The surface that this minibinder covers on its target, a SnoaL-like domain-containing protein, is built mostly from helices and the loops beside them. It mixes a nonpolar patch with acidic side chains, arginines and tyrosines, and the starting binder meets it with the second and third of its own helices.

Target sequence: MTGDERTADVEPALRSYGVSVESIDGDDPLDLTYMTAFPGREIHRGEIGRALNALIDRAEADEWDPVRVEGTVVRSPGDVLGTWHAEAEWFEELIRYEISETEFSSRVLETVTHEADAGADPGDSPDDATAGETEPEGDR

Starting binder: SFREALRRIFEEYGIFHLTDILSEIIIKEIIRRNPSRGFSEEDIFEIRRSVVRILRRALFDLWDALQ

This is the structural model for those sequences.
Amino acid sequence: MTGDERTADVEPALRSYGVSVESIDGDDPLDLTYMTAFPGREIHRGEIGRALNALIDRAEADEWDPVRVEGTVVRSPGDVLGTWHAEAEWFEELIRYEISETEFSSRVLETVTHEADAGADPGDSPDDATAGETEPEGDR
Amino acid sequence: SFREALRRIFEEYGIFHLTDILSEIIIKEIIRRNPSRGFSEEDIFEIRRSVVRILRRALFDLWDALQ
Repeated sequence: MTGDERTADVEPALRSYGVSVESIDGDDPLDLTYMTAFPGREIHRGEIGRALNALIDRAEADEWDPVRVEGTVVRSPGDVLGTWHAEAEWFEELIRYEISETEFSSRVLETVTHEADAGADPGDSPDDATAGETEPEGDR
Repeated sequence: SFREALRRIFEEYGIFHLTDILSEIIIKEIIRRNPSRGFSEEDIFEIRRSVVRILRRALFDLWDALQ
């Protein structure tokens, strides 16, 4: 019951923007878990964009005060594809036009981490997906 | 098809990047069509603010309609 009303406020917006919300926990950070409609190996960038637009729309309507958002993307319950996050100040800077749309989007996309690669170390890291990770799996 | 080509553009760039690209084109055109008017930095900022807000929403609605 506690916190449910604030969670419910953003959940309808997320759903109306096409995000298949599995759960929303807490309100700072906002812990969003959603099921992807594109259950490949990589998090679908467009779905991240849908979630961000829903939140931006609420913030511009003064119905949501930006907080850090932690997104968990699942293929099915318990099957995590990966995570991303967006900082509260990134939303605030965007709304105040202190950063560009492209910069905002780029910051979020840089946080994307796939479960297959999360905490990935040497071994057969098959990873190639996110910027800043070693790409050549053959370099072992 | 044209619909498929639009989907590819949205998927390649994303709504945020498209907003930046299109807003710059629109702002540039506004300035070009009003050559006798001196636009201050404040004027440009307010125009950009308005254009960006409109475009972000419009591009989302267009993308949603393409689904």

All structures and binding effects described here are computed rather than measured, and may be mistaken.

At the outset, F16 in the binder's second helix lies in the nonpolar patch, while binder D20 hydrogen-bonds to the backbone of target E101 and T102. The third helix stretches from target Y97, past the acidic E60, to Y17 and R50. Each step makes one or more swaps in the reference, the best binder so far, and is judged against it.

The first step, F to G at position 16, is predicted to weaken binding. The phenylalanine rests against target G49, L52, I56, E101, F104 and S105, and without it the binder has no dependable placement. Glycine probably leaves this patch uncovered and may also loosen the helix.

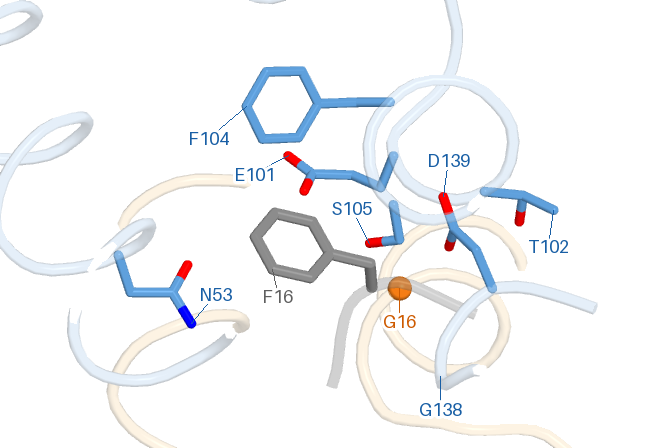
F to G at position 16 near target N53, E101, F104 and S105, with the old side chain gray, the new residue orange and target residues blue. Only one of the repeated predictions is pictured each time, with dashes for its possible hydrogen bonds; the text goes by what most predictions agree on, which may be fewer bonds.

Pairing F to H at position 16 with F to Y at position 60 lowers predicted affinity. Both swaps keep a ring but add polarity, one at the nonpolar patch and the other where the third helix meets target Y17 and R50. Burying a polar group could be costly, though the uncertain model of this complex cannot show which swap is responsible.

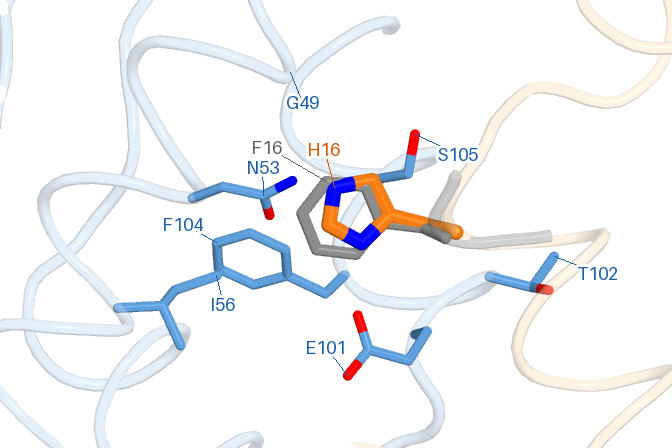
F to H at position 16, among target G49, I56, E101 and F104.

With I to E at position 15, the modelled interaction is essentially unchanged. In the second helix, isoleucine only grazes target N53, and glutamate does little more against G49 and N53, so there seems little to gain or lose. The starting binder remains the reference.

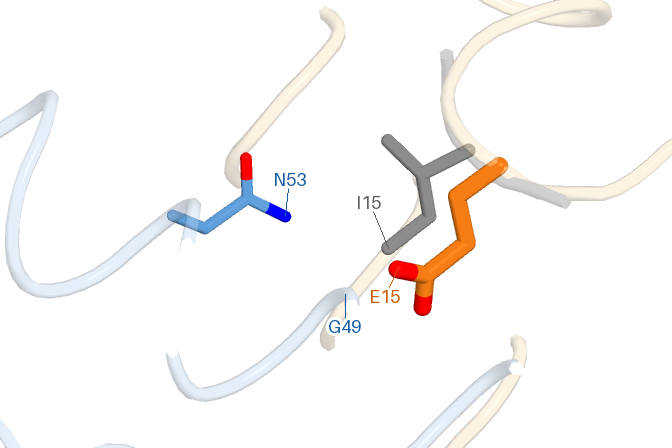
I to E at position 15, beside target G49 and N53.

The next step combines F to P at position 16, H to E at position 17, V to R at position 52 and I to A at position 54, and is predicted to strengthen binding. Proline covers less than phenylalanine, keeping only target E101 and S105, and binder position 17 loses its hydrogen bond to target T102. Position 54 has no lasting contact before or after.

In the third helix, however, the new R52 still leans on target Y97 and adds a salt bridge to target E101, which valine cannot make. The backbone of binder R49 also gains a hydrogen bond to Y97. These gains plausibly outweigh the losses, although the step isolates no single swap. All four enter the reference.

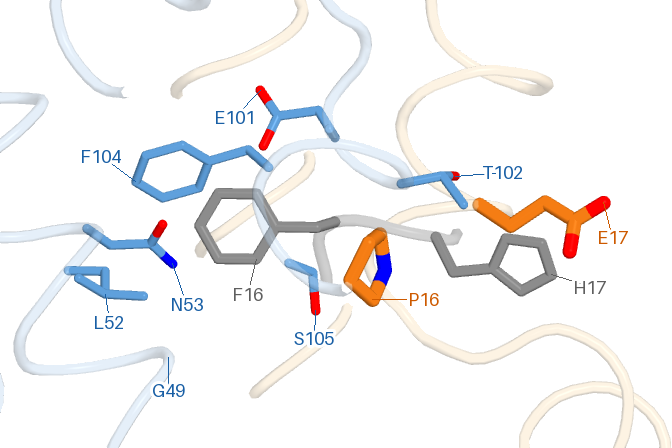
F to P at position 16 and H to E at position 17, near target E101, T102 and S105.

Reverting P to F at position 16 makes the modelled interaction weaker. The ring regains target L52, I56 and F104, but binder D20 now sits close to the like charge of target E101. That repulsion may offset the wider packing, and the reference keeps proline.

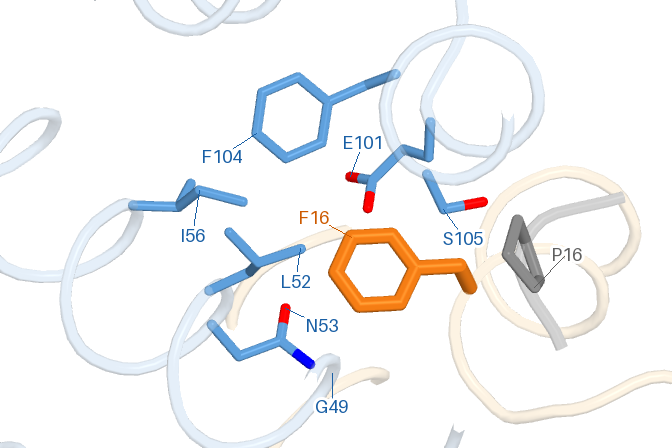
P to F at position 16, with target L52, I56, E101 and F104.

R to W at position 48, together with R to E at position 57, is predicted to be very harmful. In the reference, binder R48 lies against target Y97 and binder R57 just brushes target Y17; the variant finds no reliable fit. The swaps make the third helix considerably less positive, which may suit the nearby target acids poorly.

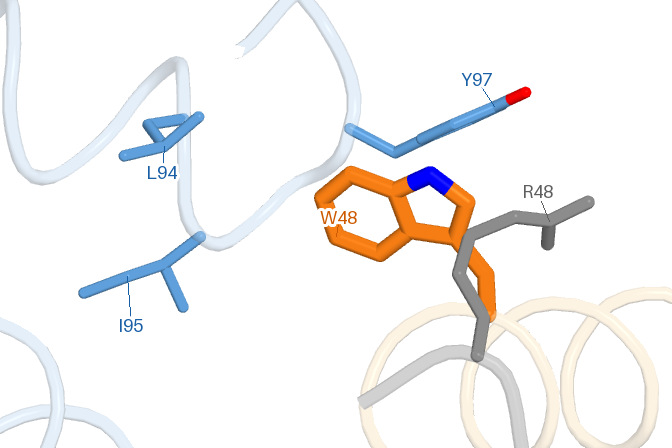
R to W at position 48, beside target L94, I95 and Y97.

After R to D at position 53, predicted affinity is far lower. This third-helix arginine forms a salt bridge with target D57, and aspartate would set one negative charge against another. The binder's position becomes uncertain, consistent with attraction turning into repulsion.

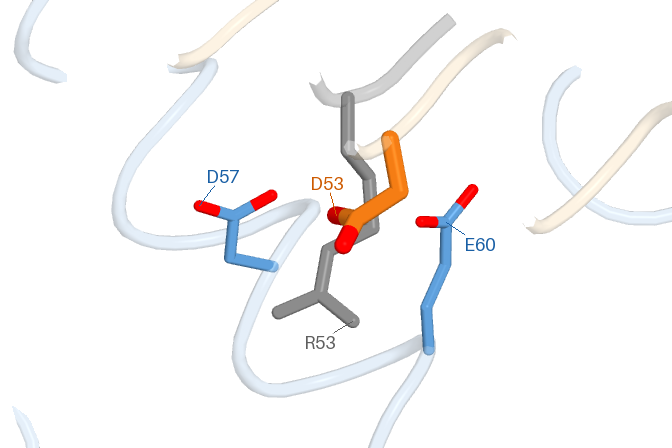
R to D at position 53, opposite target D57 and E60.

Swapping T to S at position 19 and R to S at position 56 is predicted to weaken binding sharply. Binder T19 touches target E101, while binder R56 lies across target N53 and I56 and forms salt bridges with E60 and E101. Serine has neither the reach nor the charge for that role. The arginine is therefore the likelier loss, but the swaps come together and yield no clear bound arrangement.

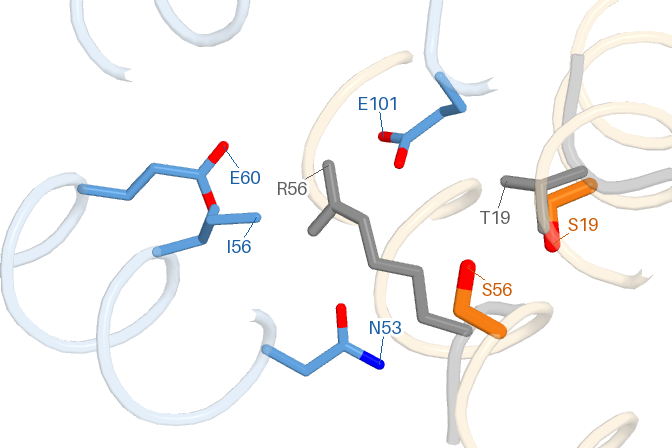
R to S at position 56 and T to S at position 19, overlaid on the reference pose near target N53, I56, E60 and E101.

With R to N at position 48 and R to H at position 49, the modelled interaction gets much weaker. Both arginines contact target Y97, and binder R49 also reaches target E60 and hydrogen-bonds to its backbone. The shorter, largely neutral replacements probably cannot span this region, and the variant cannot be placed with confidence.

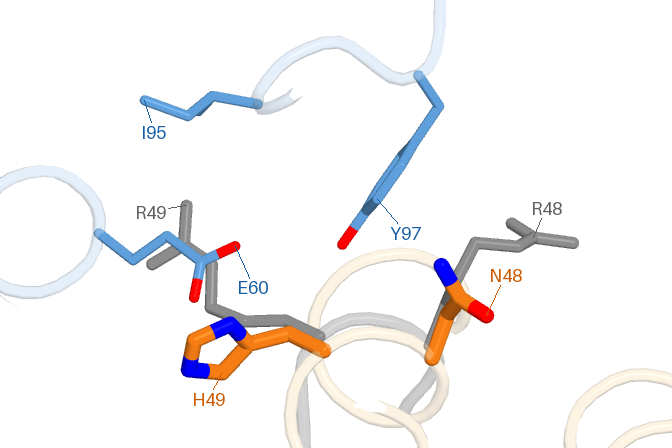
R to H at position 49 and R to N at position 48, laid onto the reference pose by target E60, I95 and Y97.

R to E at position 56 and F to M at position 60 together lower predicted affinity steeply. Glutamate puts a negative charge where arginine pairs with target E60 and E101, and methionine removes the ring lying against target R50. No trustworthy complex emerges, but charge repulsion is a reasonable suspect.

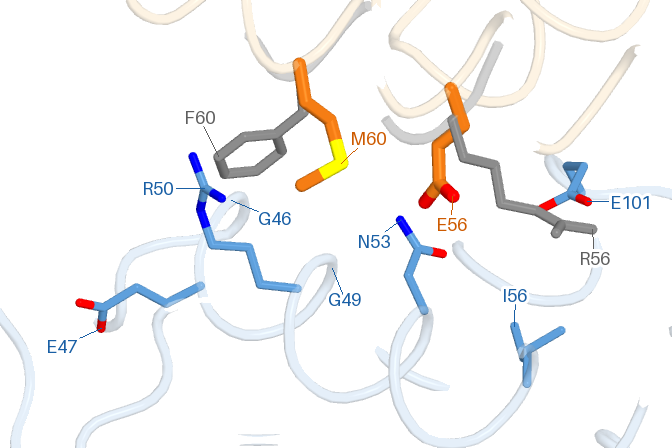
R to E at position 56 and F to M at position 60, superimposed on the reference pose with target R50, N53, I56 and E101.

A step combining E to L at position 17, D to H at position 20, R to F at position 48 and R to W at position 49 is predicted to be severely harmful. Binder E17 hardly meets the target, but D20 holds the backbone of target E101 and T102, a job well suited to a carboxylate. The arginines engage target Y97 and E60. Losing these polar side chains together may explain why the variant has no settled placement.

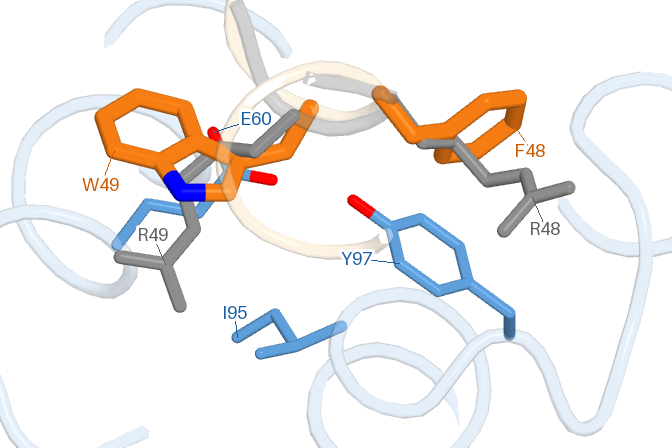
R to W at position 49 and R to F at position 48, set on the reference pose beside target E60, I95 and Y97.

With E to R at position 17 and F to N at position 60, predicted affinity is higher. Binder position 17 still only skims target T102, while position 60 shifts its packing from target R50 to Y17. Binder R56 also gains a salt bridge to target D57. That bridge and a more positive charge near the target's acids may both help, and the pair is carried forward.

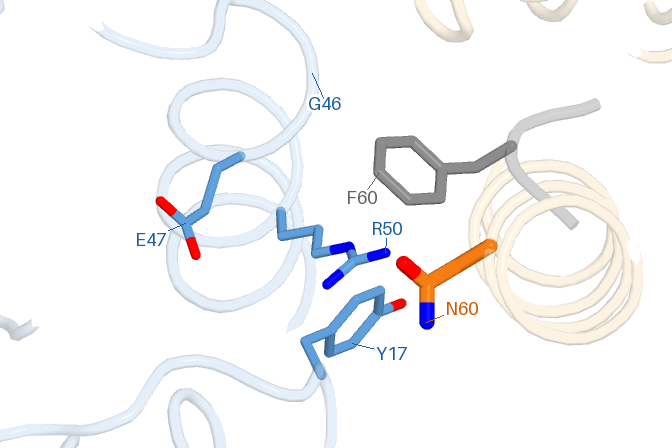
F to N at position 60, near target Y17 and R50.

On this reference, I to E at position 15 is predicted to strengthen binding. Glutamate turns a glancing contact with target N53 into a hydrogen bond, and binder N60 gains one to target R50. The same swap makes no real difference in the starting binder, so its value apparently depends on how the other residues seat the helix. E15 joins the reference.

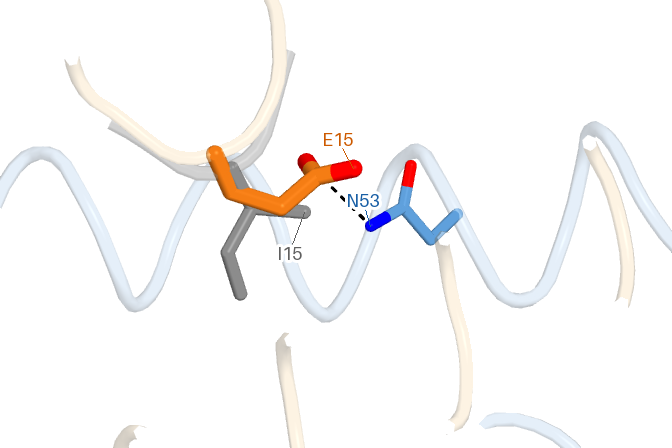
I to E at position 15, next to target N53.

P to F at position 16, tried in this new setting, makes the modelled interaction far weaker. The ring again spreads over the nonpolar patch, while the salt bridge to target D57 passes from binder R56 to binder R53. This suggests a shift in seating, but the contacts do not explain so large a loss.

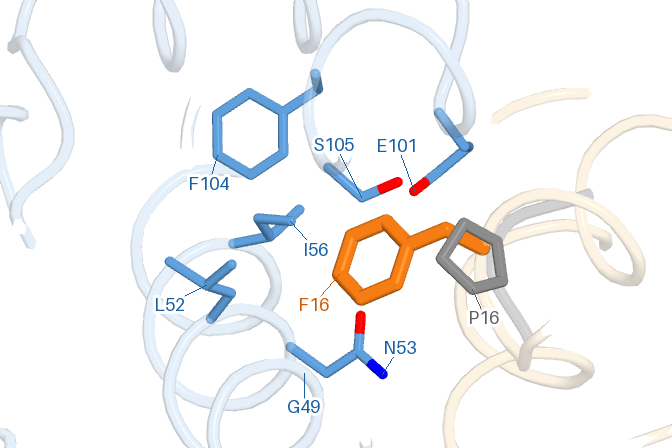
P to F at position 16, among target L52, N53, I56 and F104.

Y to L at position 13, with F to R at position 45, is predicted to be harmful. Position 13, in the loop before the binder's second helix, makes no consistent contact with either side chain. Position 45 touches target Y97 before and after, though arginine may be a poorer partner for that ring than phenylalanine. Neither swap is kept.

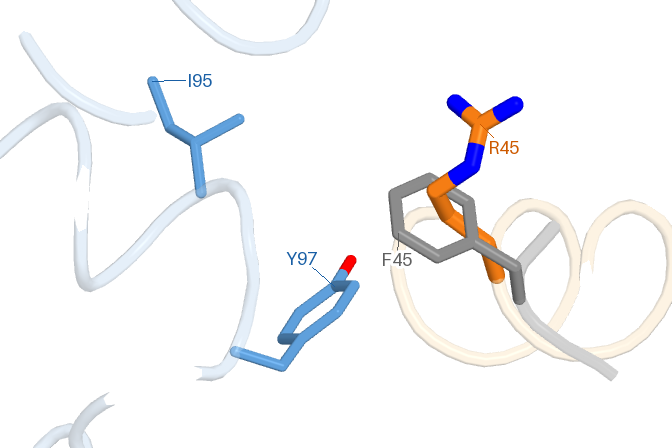
F to R at position 45, beside target I95 and Y97.

Swapping R to F at position 56 and R to V at position 57 leaves predicted affinity much lower. Binder R56 pairs with target D57, E60 and E101, while binder R57 hydrogen-bonds to target S16 and rests on Y17. Nonpolar side chains can replace none of those polar links, which probably explains the lack of a well-defined complex.

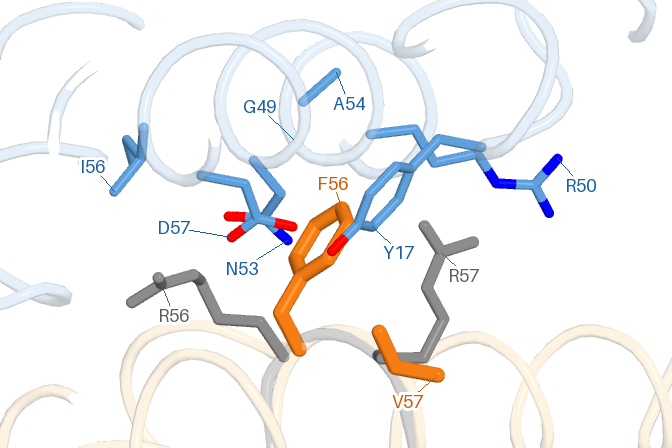
R to F at position 56 and R to V at position 57, overlaid on the reference pose near target Y17, N53, I56 and D57.

Y to L at position 13, joined with P to F at position 16, is predicted to be helpful. Leucine now settles against target R45, G46, S105 and L109, next to the phenylalanine in the nonpolar patch. The binder's first helix also engages, with E11 against target H44 and E12 in a salt bridge with target R45, although binder E15 loses its hydrogen bond to target N53.

Phenylalanine alone is predicted to be very harmful in the same reference, so the leucine makes the difference. Yet leucine has no steady contact in the earlier variant carrying binder P16 and R45. Positions 13 and 16 appear to cooperate, and both swaps pass into the reference.

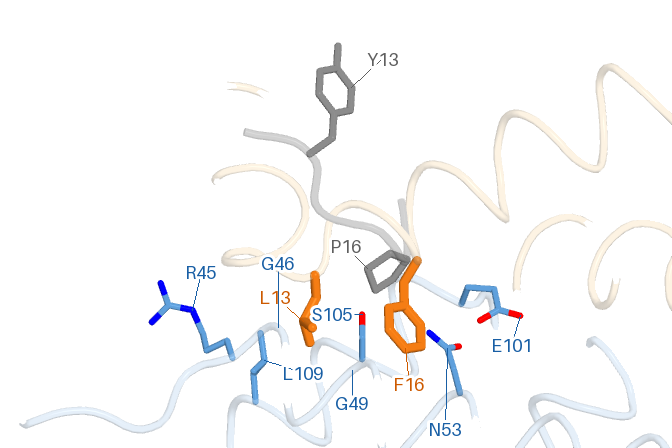
P to F at position 16 and Y to L at position 13, with target R45, G46, G49, S105 and L109.

With D to E at position 43 and F to R at position 45, the modelled interaction gets far weaker. Binder position 43 stays out of steady contact, and position 45 still meets target Y97. At the other end of the interface, binder E11 loses target H44, and binder E12 loses its salt bridge and L13 its packing with target R45. Added packing of binder F16 on target I56 and binder R52 on target E101 evidently does not compensate. Arginine at binder position 45 is common to two unfavorable steps, though it is never tested alone.

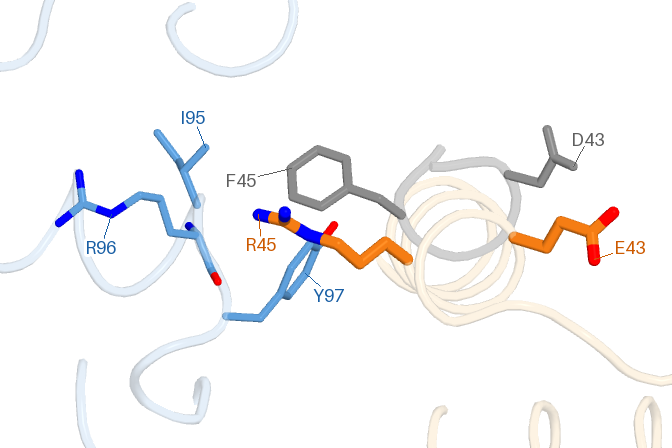
F to R at position 45 and D to E at position 43, with target I95, R96 and Y97.

The best design overall is thus the reference that pairs L13 with F16, and its predicted affinity is far higher than that of the starting binder. It differs from the start by L13, E15, R17, R52, A54 and N60, with F16 removed and later restored.

Final binder: SFREALRRIFEELGEFRLTDILSEIIIKEIIRRNPSRGFSEEDIFEIRRSVRRALRRALNDLWDALQ

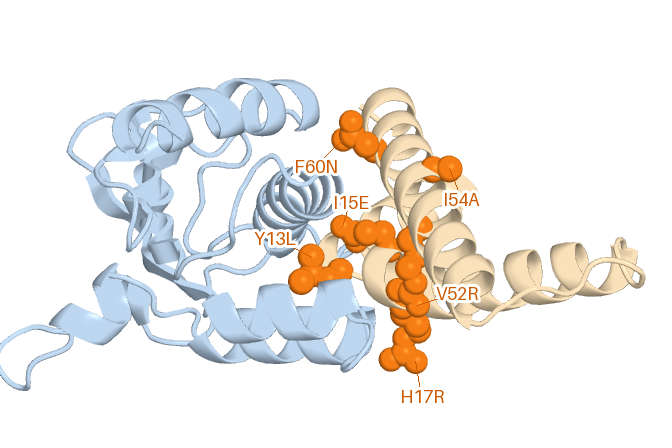
The whole final complex, with the target pale blue, the binder pale orange and side chains that differ from the start as orange spheres.

Against this target, the predictions favor nonpolar packing flanked by well-matched charges. Binder L13 and F16 together cover the surface around target G46, L52, F104 and L109; with tyrosine at position 13, proline outperforms phenylalanine at position 16 in both direct comparisons. Acidic binder residues suit particular sites: E12 at target R45, D20 at the backbone of target E101 and T102, and D64 at target R50. Nearby, binder N60 hydrogen-bonds to R50, and binder W63 lies against target F38 and H44.

Along the third helix, the predictions favor long, positive side chains. Binder R49, R52 and R56 serve the acidic group of target E60, D62 and E101, binder R48 joins the aromatic F45 at target Y97, and binder R57 reaches target S16 and Y17. The changes to avoid, mostly judged in combination, are shortening these arginines, making them nonpolar, reversing the charge at binder position 53, 56 or 57, putting arginine at position 45, and placing glycine or histidine at position 16.